# Designing a minibinder against yeast IWS1

The target is transcription factor IWS1 from Saccharomyces cerevisiae.

Target sequence: DPFTDDLEQYLDEKILRLKDEMNIAAQLDIDTLNKRIETGDTSLIAMQKVKLLPKVVSVLSKANLADTILDNNLLQSVRIWLEPLPDGSLPSFEIQKSLFAALNDLPVKTEHLKESGLGRVVIFYTKSKRVEAQLARLAEKLIAEWTRPIIG

Starting binder sequence: MSRLKENPEEAELVRQFDEIMRANVMDPASWAEMDRIKERLPDQLADIALMRALDALDEALERRRR

Co-folded model of the target and the binder:
Amino acid sequence: DPFTDDLEQYLDEKILRLKDEMNIAAQLDIDTLNKRIETGDTSLIAMQKVKLLPKVVSVLSKANLADTILDNNLLQSVRIWLEPLPDGSLPSFEIQKSLFAALNDLPVKTEHLKESGLGRVVIFYTKSKRVEAQLARLAEKLIAEWTRPIIG
Amino acid sequence: MSRLKENPEEAELVRQFDEIMRANVMDPASWAEMDRIKERLPDQLADIALMRALDALDEALERRRR
């Protein structure tokens, strides 16, 4: 059905553009934090992920986009946003909270975790002393759901 | 920013952590030992070490898939 194929392509392109936007926002925030460290200028605030977050949450919340999100590996960008920086800095609490809430509603499978690298980052959130207990418990719930035995 | 060059005690703890990780990251006893070392590190360094161990575990599991 060519009309269905056109819609799928449009949605794929929408998700791929968001993936690129998320990766750019993450890199810009890394650049800002590095400059803050190098110059000691505490007025430099990493805000690019926070500014984009409402759009990310809006897209992740739409059940009709779940397959497109997972098939285009948008979870790779979610992993990047949640991942600690090389110096060990964590993303803002708002990013942590919003993205874990969104993940709770997605039908994530083992292949999606492998391709994105998200699983190991969510495990990190279950183990770090710097993560609030509420989020650590949500991370534990997600890991338990994702690792439930599957016959195959 | 790393303080390992300026703090030999923390550098030694990180080295011990990495040694246990490289020996057998899939062994639960190794994780118990790594957890004890993490408790002696500043939280930020502990998280860096934790991420390295999780990356190593992921690589080890990849080698074991059917």
């Amino acid at each position: 059905d060519p009309f269905t194929d056109d819609l799928e392509q449009y949605l794929d392109e929408k998700i791929l553009r968001l993936k690129d936007e998320m990766n750019i926002a993450a890199q810009l925030d890394i650049d800002t934090l590095n400059k803050r460290i190098e110059t000691g200028d505490t007025s430099l605030i990493a805000m690019q992920k926070v500014k984009l977050l409402p759009k990310v949450v809006s897209v992740l919340s739409k059940a009709n986009l779940a397959d497109t999100i997972l098939d285009n590996n948008l979870l790779q960008s979610v992993r990047i946003w949640l991942e600690p920086l090389p110096d060990g800095s964590l993303p803002s609490f708002e990013i942590q909270k919003s993205l874990f809430a969104a993940l709770n509603d997605l039908p994530v499978k083992t292949e999606h975790l492998k391709e994105s690298g998200l699983g190991r980052v969510v495990i990190f959130y279950t183990k770090s002393k710097r993560v609030e207990a509420q989020l650590a418990r949500l991370a534990e719930k997600l890991i338990a759901e994702w690792t439930r035995p599957i016959i195959g | 920013m790393s303080r390992l060059k300026e703090n030999p005690e923390e550098a030694e703890l990180v080295r011990q952590f990495d040694e246990i990780m490289r020996a057998n990251v899939m062994d639960p006893a190794s994780w118990a030992e790594m957890d004890r070392i993490k408790e002696r590190l500043p939280d930020q360094l502990a998280d860096i070490a934790l991420m390295r161990a999780l990356d190593a575990l992921d690589e080890a599991l990849e080698r074991r898939r059917r």

Every structure and outcome here is a computed prediction, and none is a measurement.

## Step 1: Glu6→Met, Asp55→His, Glu59→Asp

In helix 3 of the starting binder, Asp55 forms a salt bridge with target Arg120, while Glu6 and Glu59 have no lasting target contact. With all three changed, predicted affinity is higher, and this variant becomes the template, the best design so far and the base for further changes.

His55 only grazes target Glu83 and Arg120, and binder Met51 now reaches Glu83. That packing may help, but no single change can be credited.

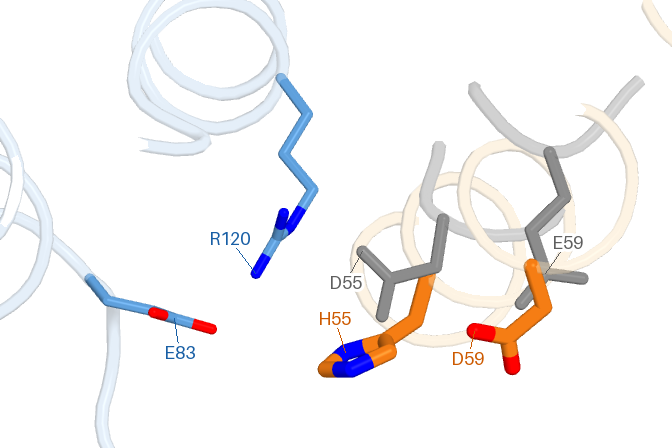
Asp55→His and Glu59→Asp near target Glu83 and Arg120, with old side chains gray, new ones orange and target residues blue. Each close-up shows one of several predicted models, with close polar atoms joined by dashes; the text goes by what most predictions agree on, which may be fewer bonds.

## Step 2: Gln44→Asn

Gln44, in helix 3, hydrogen-bonds to the backbone of target Asp87 and rests against Gly88 and Arg130. The Asn variant is predicted to bind worse and is dropped. The shorter amide keeps the hydrogen bond but no longer reaches Arg130, a plausible cause.

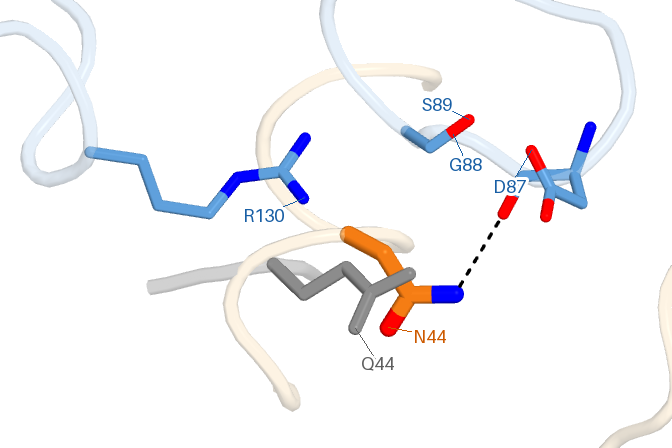
Gln44→Asn beside target Asp87, Gly88 and Arg130.

## Step 3: Glu10→Gln

Glu10 sits in binder helix 1, without steady target contact. Predicted affinity is lower with Gln, so the template stays. Gln10 makes no steady contact either, and the interface offers no explanation.

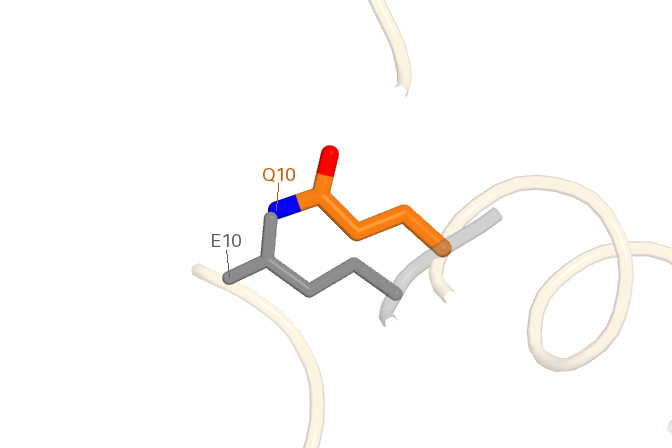
Glu10→Gln, with no target residue close enough to draw.

## Step 4: Asp43→Gly

Asp43, early in helix 3, lies against target Lys129 and Arg130. Gly leaves predicted affinity about the same and is not adopted. Those contacts fade and binder Glu39 loses its salt bridge to Lys129, but a new backbone hydrogen bond between binder Leu41 and Lys129 may compensate.

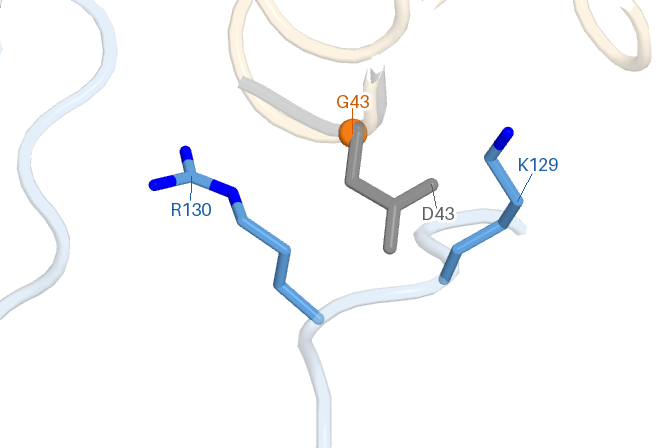
Asp43→Gly beside target Lys129 and Arg130.

## Step 5: Ile48→Phe

Ile48, in helix 3, meets the target loop at Asp87 and Gly88. With Phe, the design is predicted to bind far worse and is discarded. No reliable binding arrangement emerges; the rigid ring may be too bulky this close to the loop's backbone.

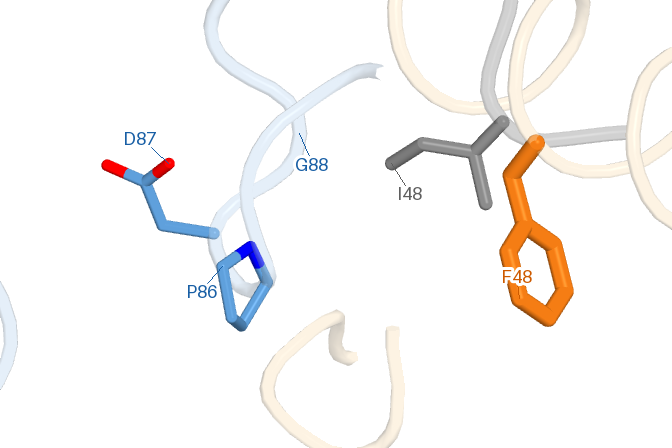
Ile48→Phe beside target Pro86, Asp87 and Gly88.

## Step 6: Lys5→Pro, Asp43→Glu, Gln44→Asn, Asp58→Gly

Binder loop residue Lys5 has no steady partner. Asp43 touches target Lys129 and Arg130, Gln44 spans target Asp87, Gly88 and Arg130, and Asp58 forms a salt bridge with target Arg120. Predicted affinity is much higher, and all four changes enter the template.

Glu43 keeps the Arg130 contact and Asn44 the hydrogen bond to Asp87. Arg120 now pairs with binder Asp59, while binder Met51 gains packing against target Arg120 and Val121. Removing the side chain at 58 may let Arg120 settle differently, though this is not isolated. Asn44 was unfavorable alone and may simply be carried along.

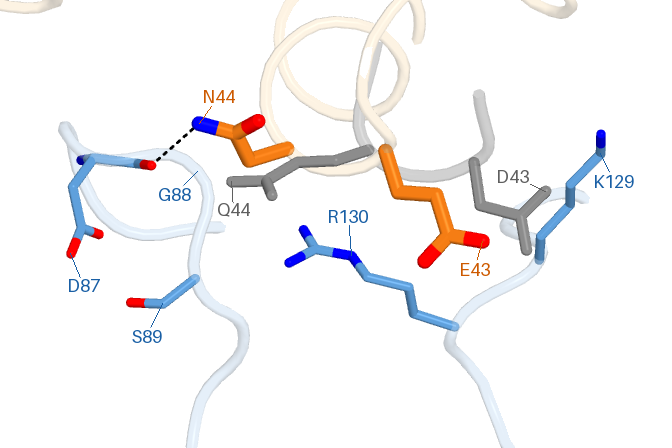
Gln44→Asn and Asp43→Glu near target Asp87, Gly88, Lys129 and Arg130.

## Step 7: Ile48→Leu

Binder Ile48 now touches only target Gly88. The Leu variant is predicted to bind better and becomes the template. Its contact is the same, so the gain may reflect a better-fitting shape or leucine's stronger preference for helices.

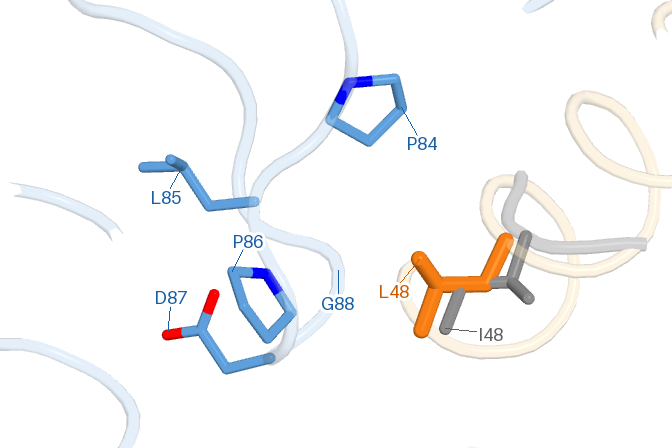
Ile48→Leu against the target loop from Pro84 to Gly88.

## Step 8: Arg3→Glu, Leu48→Phe, Asp59→Glu

Binder Arg3 rests on target Asn34, Leu48 on target Gly88, and Asp59 pairs with target Arg120. Predicted affinity is much lower after these changes, which are rejected. The binder cannot be placed with confidence. Phe48 is the main suspect, given step 5, but the others may contribute.

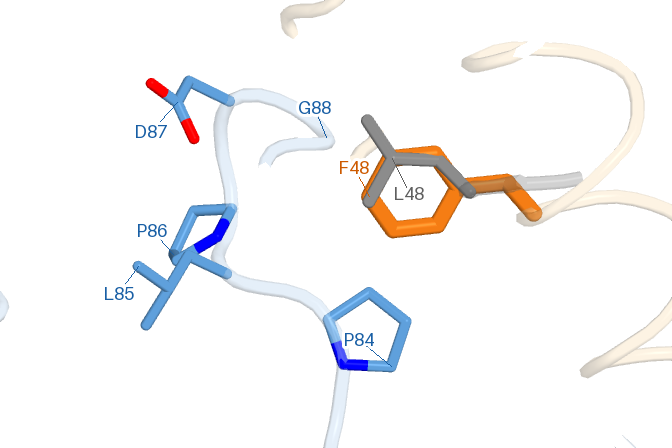
Leu48→Phe beside target Pro84 to Gly88.

## Step 9: Met51→Phe, His55→Phe, Asp59→Ser

In helix 3, Met51 nestles among target Pro84, Arg120, Val121 and Phe124. His55 now hydrogen-bonds to target Glu83 and Arg120, and Asp59 pairs with that arginine. This variant is predicted to bind far worse, and the template stands.

Phe55 packs against Arg120 without hydrogen bonds, Phe51 loses touch with it, and its salt bridges to binder positions 59 and 62 disappear. Stripping the arginine of polar partners is the likely cost.

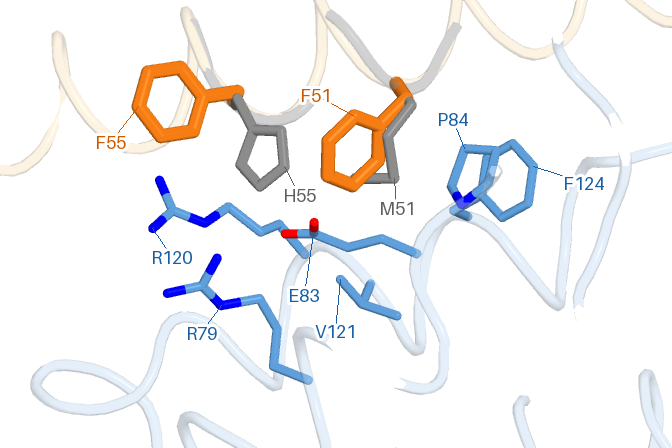
Met51→Phe and His55→Phe among target Glu83, Pro84, Arg120, Val121 and Phe124.

## Step 10: Glu43→Asp, Asn44→Gln, His55→Arg, Asp59→Glu

Binder Glu43 touches target Arg130, and Asn44 target Asp87 and Gly88. His55 bonds to target Glu83 and, with Asp59, holds target Arg120. The combination has much lower predicted affinity and is dropped.

Gln44 regains Arg130 and Arg55 forms a salt bridge with Glu83, but binder positions 55, 59 and 62 all let go of Arg120. The added positive charge may repel it.

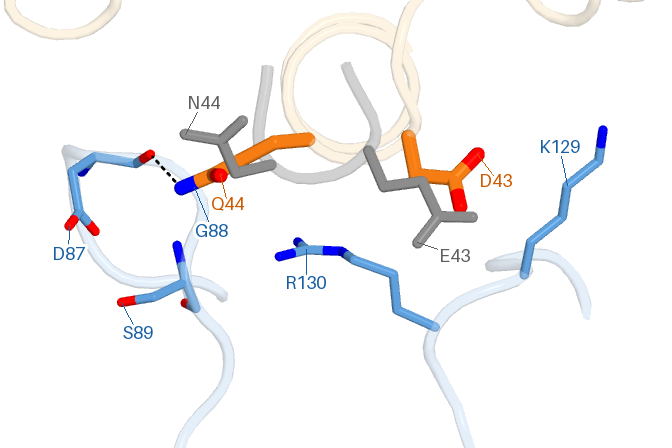
Asn44→Gln and Glu43→Asp near target Asp87, Gly88, Lys129 and Arg130.

## Step 11: Leu4→Pro

Leu4, in the binder's opening loop, leans on target Asp87. Predicted affinity is essentially unchanged, and the template keeps Leu. Pro4 preserves the contact, which may be why it is tolerated, and binder Leu48 also reaches target Pro86.

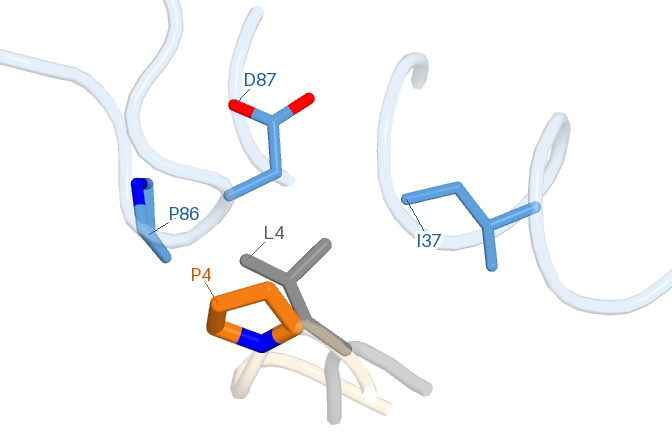
Leu4→Pro near target Ile37, Pro86 and Asp87.

## Step 12: Asp18→Gln, Glu43→Pro, Leu48→Ile, Leu50→Phe

Asp18, in helix 1, has no steady target contact. Binder Glu43 touches target Arg130, Leu48 target Gly88, and Leu50 target Phe124 and Lys127. The result is predicted to bind far worse and is not kept.

The new residues keep the same partners, and binder Trp31 gains Lys127, but binder His55 loses a backbone hydrogen bond with target Arg120. Undoing step 7 probably contributes; the contacts hardly explain so large a drop.

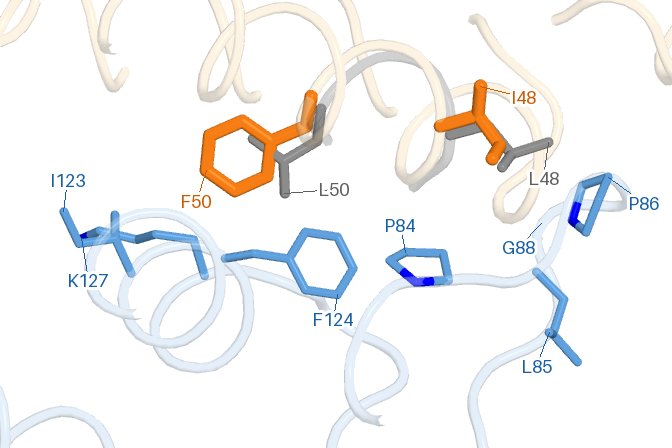
Leu48→Ile and Leu50→Phe near target Pro84, Gly88, Phe124 and Lys127.

## Step 13: Leu4→Phe, Glu39→Met, Asp47→Asn, Met51→Tyr

Binder Leu4 touches target Asp87, and Glu39, in helix 2, pairs with target Lys129. Asp47 forms a salt bridge with target Arg130 and a hydrogen bond with Ser128; both it and Met51 lie against target Phe124. Predicted affinity is far lower, so the template stays.

No dependable complex is modelled. Neutralizing the acids and crowding a tyrosine into the methionine's site are both plausible causes.

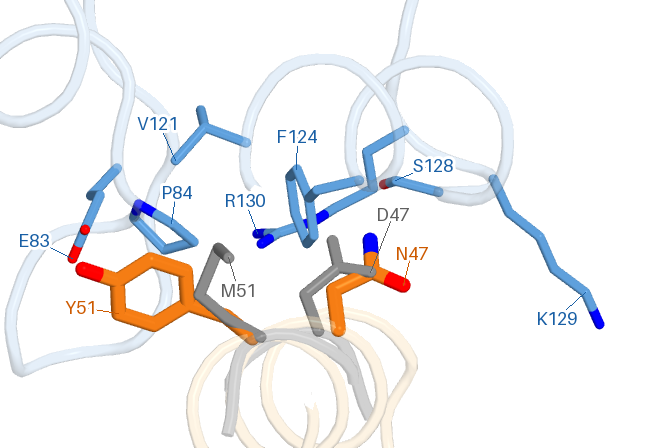
Met51→Tyr and Asp47→Asn, laid onto the template's pose, near target Pro84, Phe124, Ser128 and Arg130.

## Step 14: Leu4→Phe, Leu50→Pro, Gly58→Glu

Binder Leu4 contacts target Asp87, Leu50 lies on target Phe124 and Lys127, and Gly58 just brushes target Arg120. Changing all three gives a design predicted to bind much worse, which is set aside. Its position on the target is uncertain. Proline lacks a backbone NH and may disrupt helix 3, although its effect is not isolated.

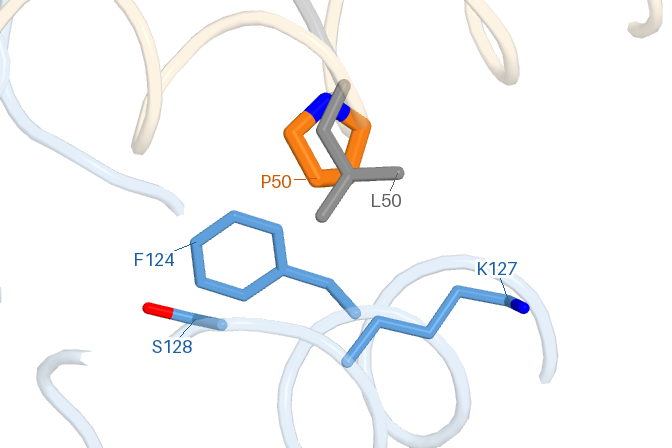
Leu50→Pro, laid onto the template's pose, beside target Phe124, Lys127 and Ser128.

## Step 15: Leu4→Lys, Leu48→Ser, Arg65→Tyr

Binder Leu4 and Leu48 cover target Asp87 and Gly88, while Arg65 sits against the like-charged target Lys114. The variant's predicted affinity is much lower, and it is rejected.

Ser48 hydrogen-bonds to the backbone of target Pro86, but Lys4 and Tyr65 make no lasting contact. Lost packing seems to outweigh both the new bond and any relief from repulsion.

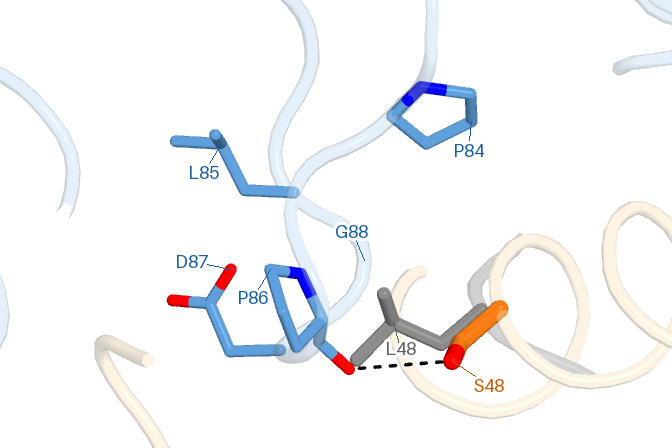
Leu48→Ser beside target Pro84 to Gly88.

## Step 16: Glu39→Asp, Leu48→Asn, Leu50→Pro

Binder Glu39 pairs with target Lys129, Leu48 meets target Gly88, and Leu50 meets target Phe124 and Lys127. This design is predicted to bind far worse, leaving the template in place. It finds no convincing pose. A proline within the helix, a polar residue at 48 and a shorter acid could each contribute.

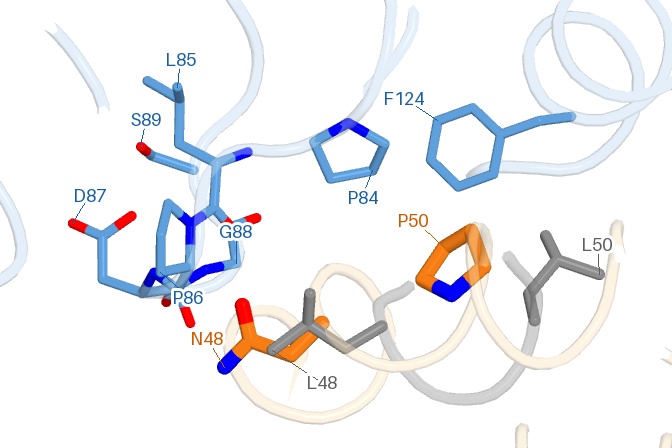
Leu50→Pro and Leu48→Asn, laid onto the template's pose, near target Pro84 to Ser89 and Phe124.

## The resulting design

The best design combines steps 1, 6 and 7: Lys5→Pro, Glu6→Met, Asp43→Glu, Gln44→Asn, Ile48→Leu, Asp55→His, Asp58→Gly and Glu59→Asp. It is predicted to bind far better than the start, with a confidently modelled interface.

Final sequence: MSRLPMNPEEAELVRQFDEIMRANVMDPASWAEMDRIKERLPENLADLALMRALHALGDALERRRR

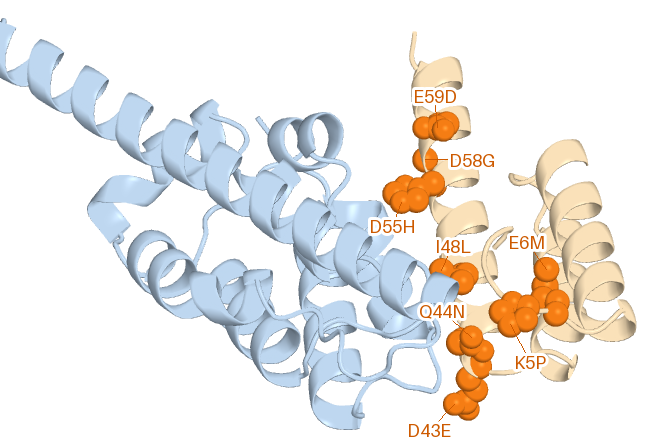
The final complex, with the target pale blue, the binder pale orange and side chains that differ from the start as orange spheres.

## What IWS1 wants from a binder

The predictions favor an interface carried by helix 3, with an aliphatic center. Binder Leu50, Met51 and Leu54 gather around target Phe124, while Leu48 meets target Gly88. Position 48 has the clearest evidence: Leu is preferred to Ile, and Phe is strongly disfavored.

Around this center, they favor polar partners for the target's basic residues: binder Glu39 for Lys129, Asp47 for Arg130, and His55, Asp59 and Glu62 for Arg120. These preferences rest on modelled contacts and combined changes. An amide at binder position 44 holds the backbone of target Asp87, with Gln preferred in the only isolated comparison.

The predictions argue against proline at 50, aromatic rings at 50 or 51, polar residues at 48, and removing Arg120's partners, although each of these appears only alongside other changes.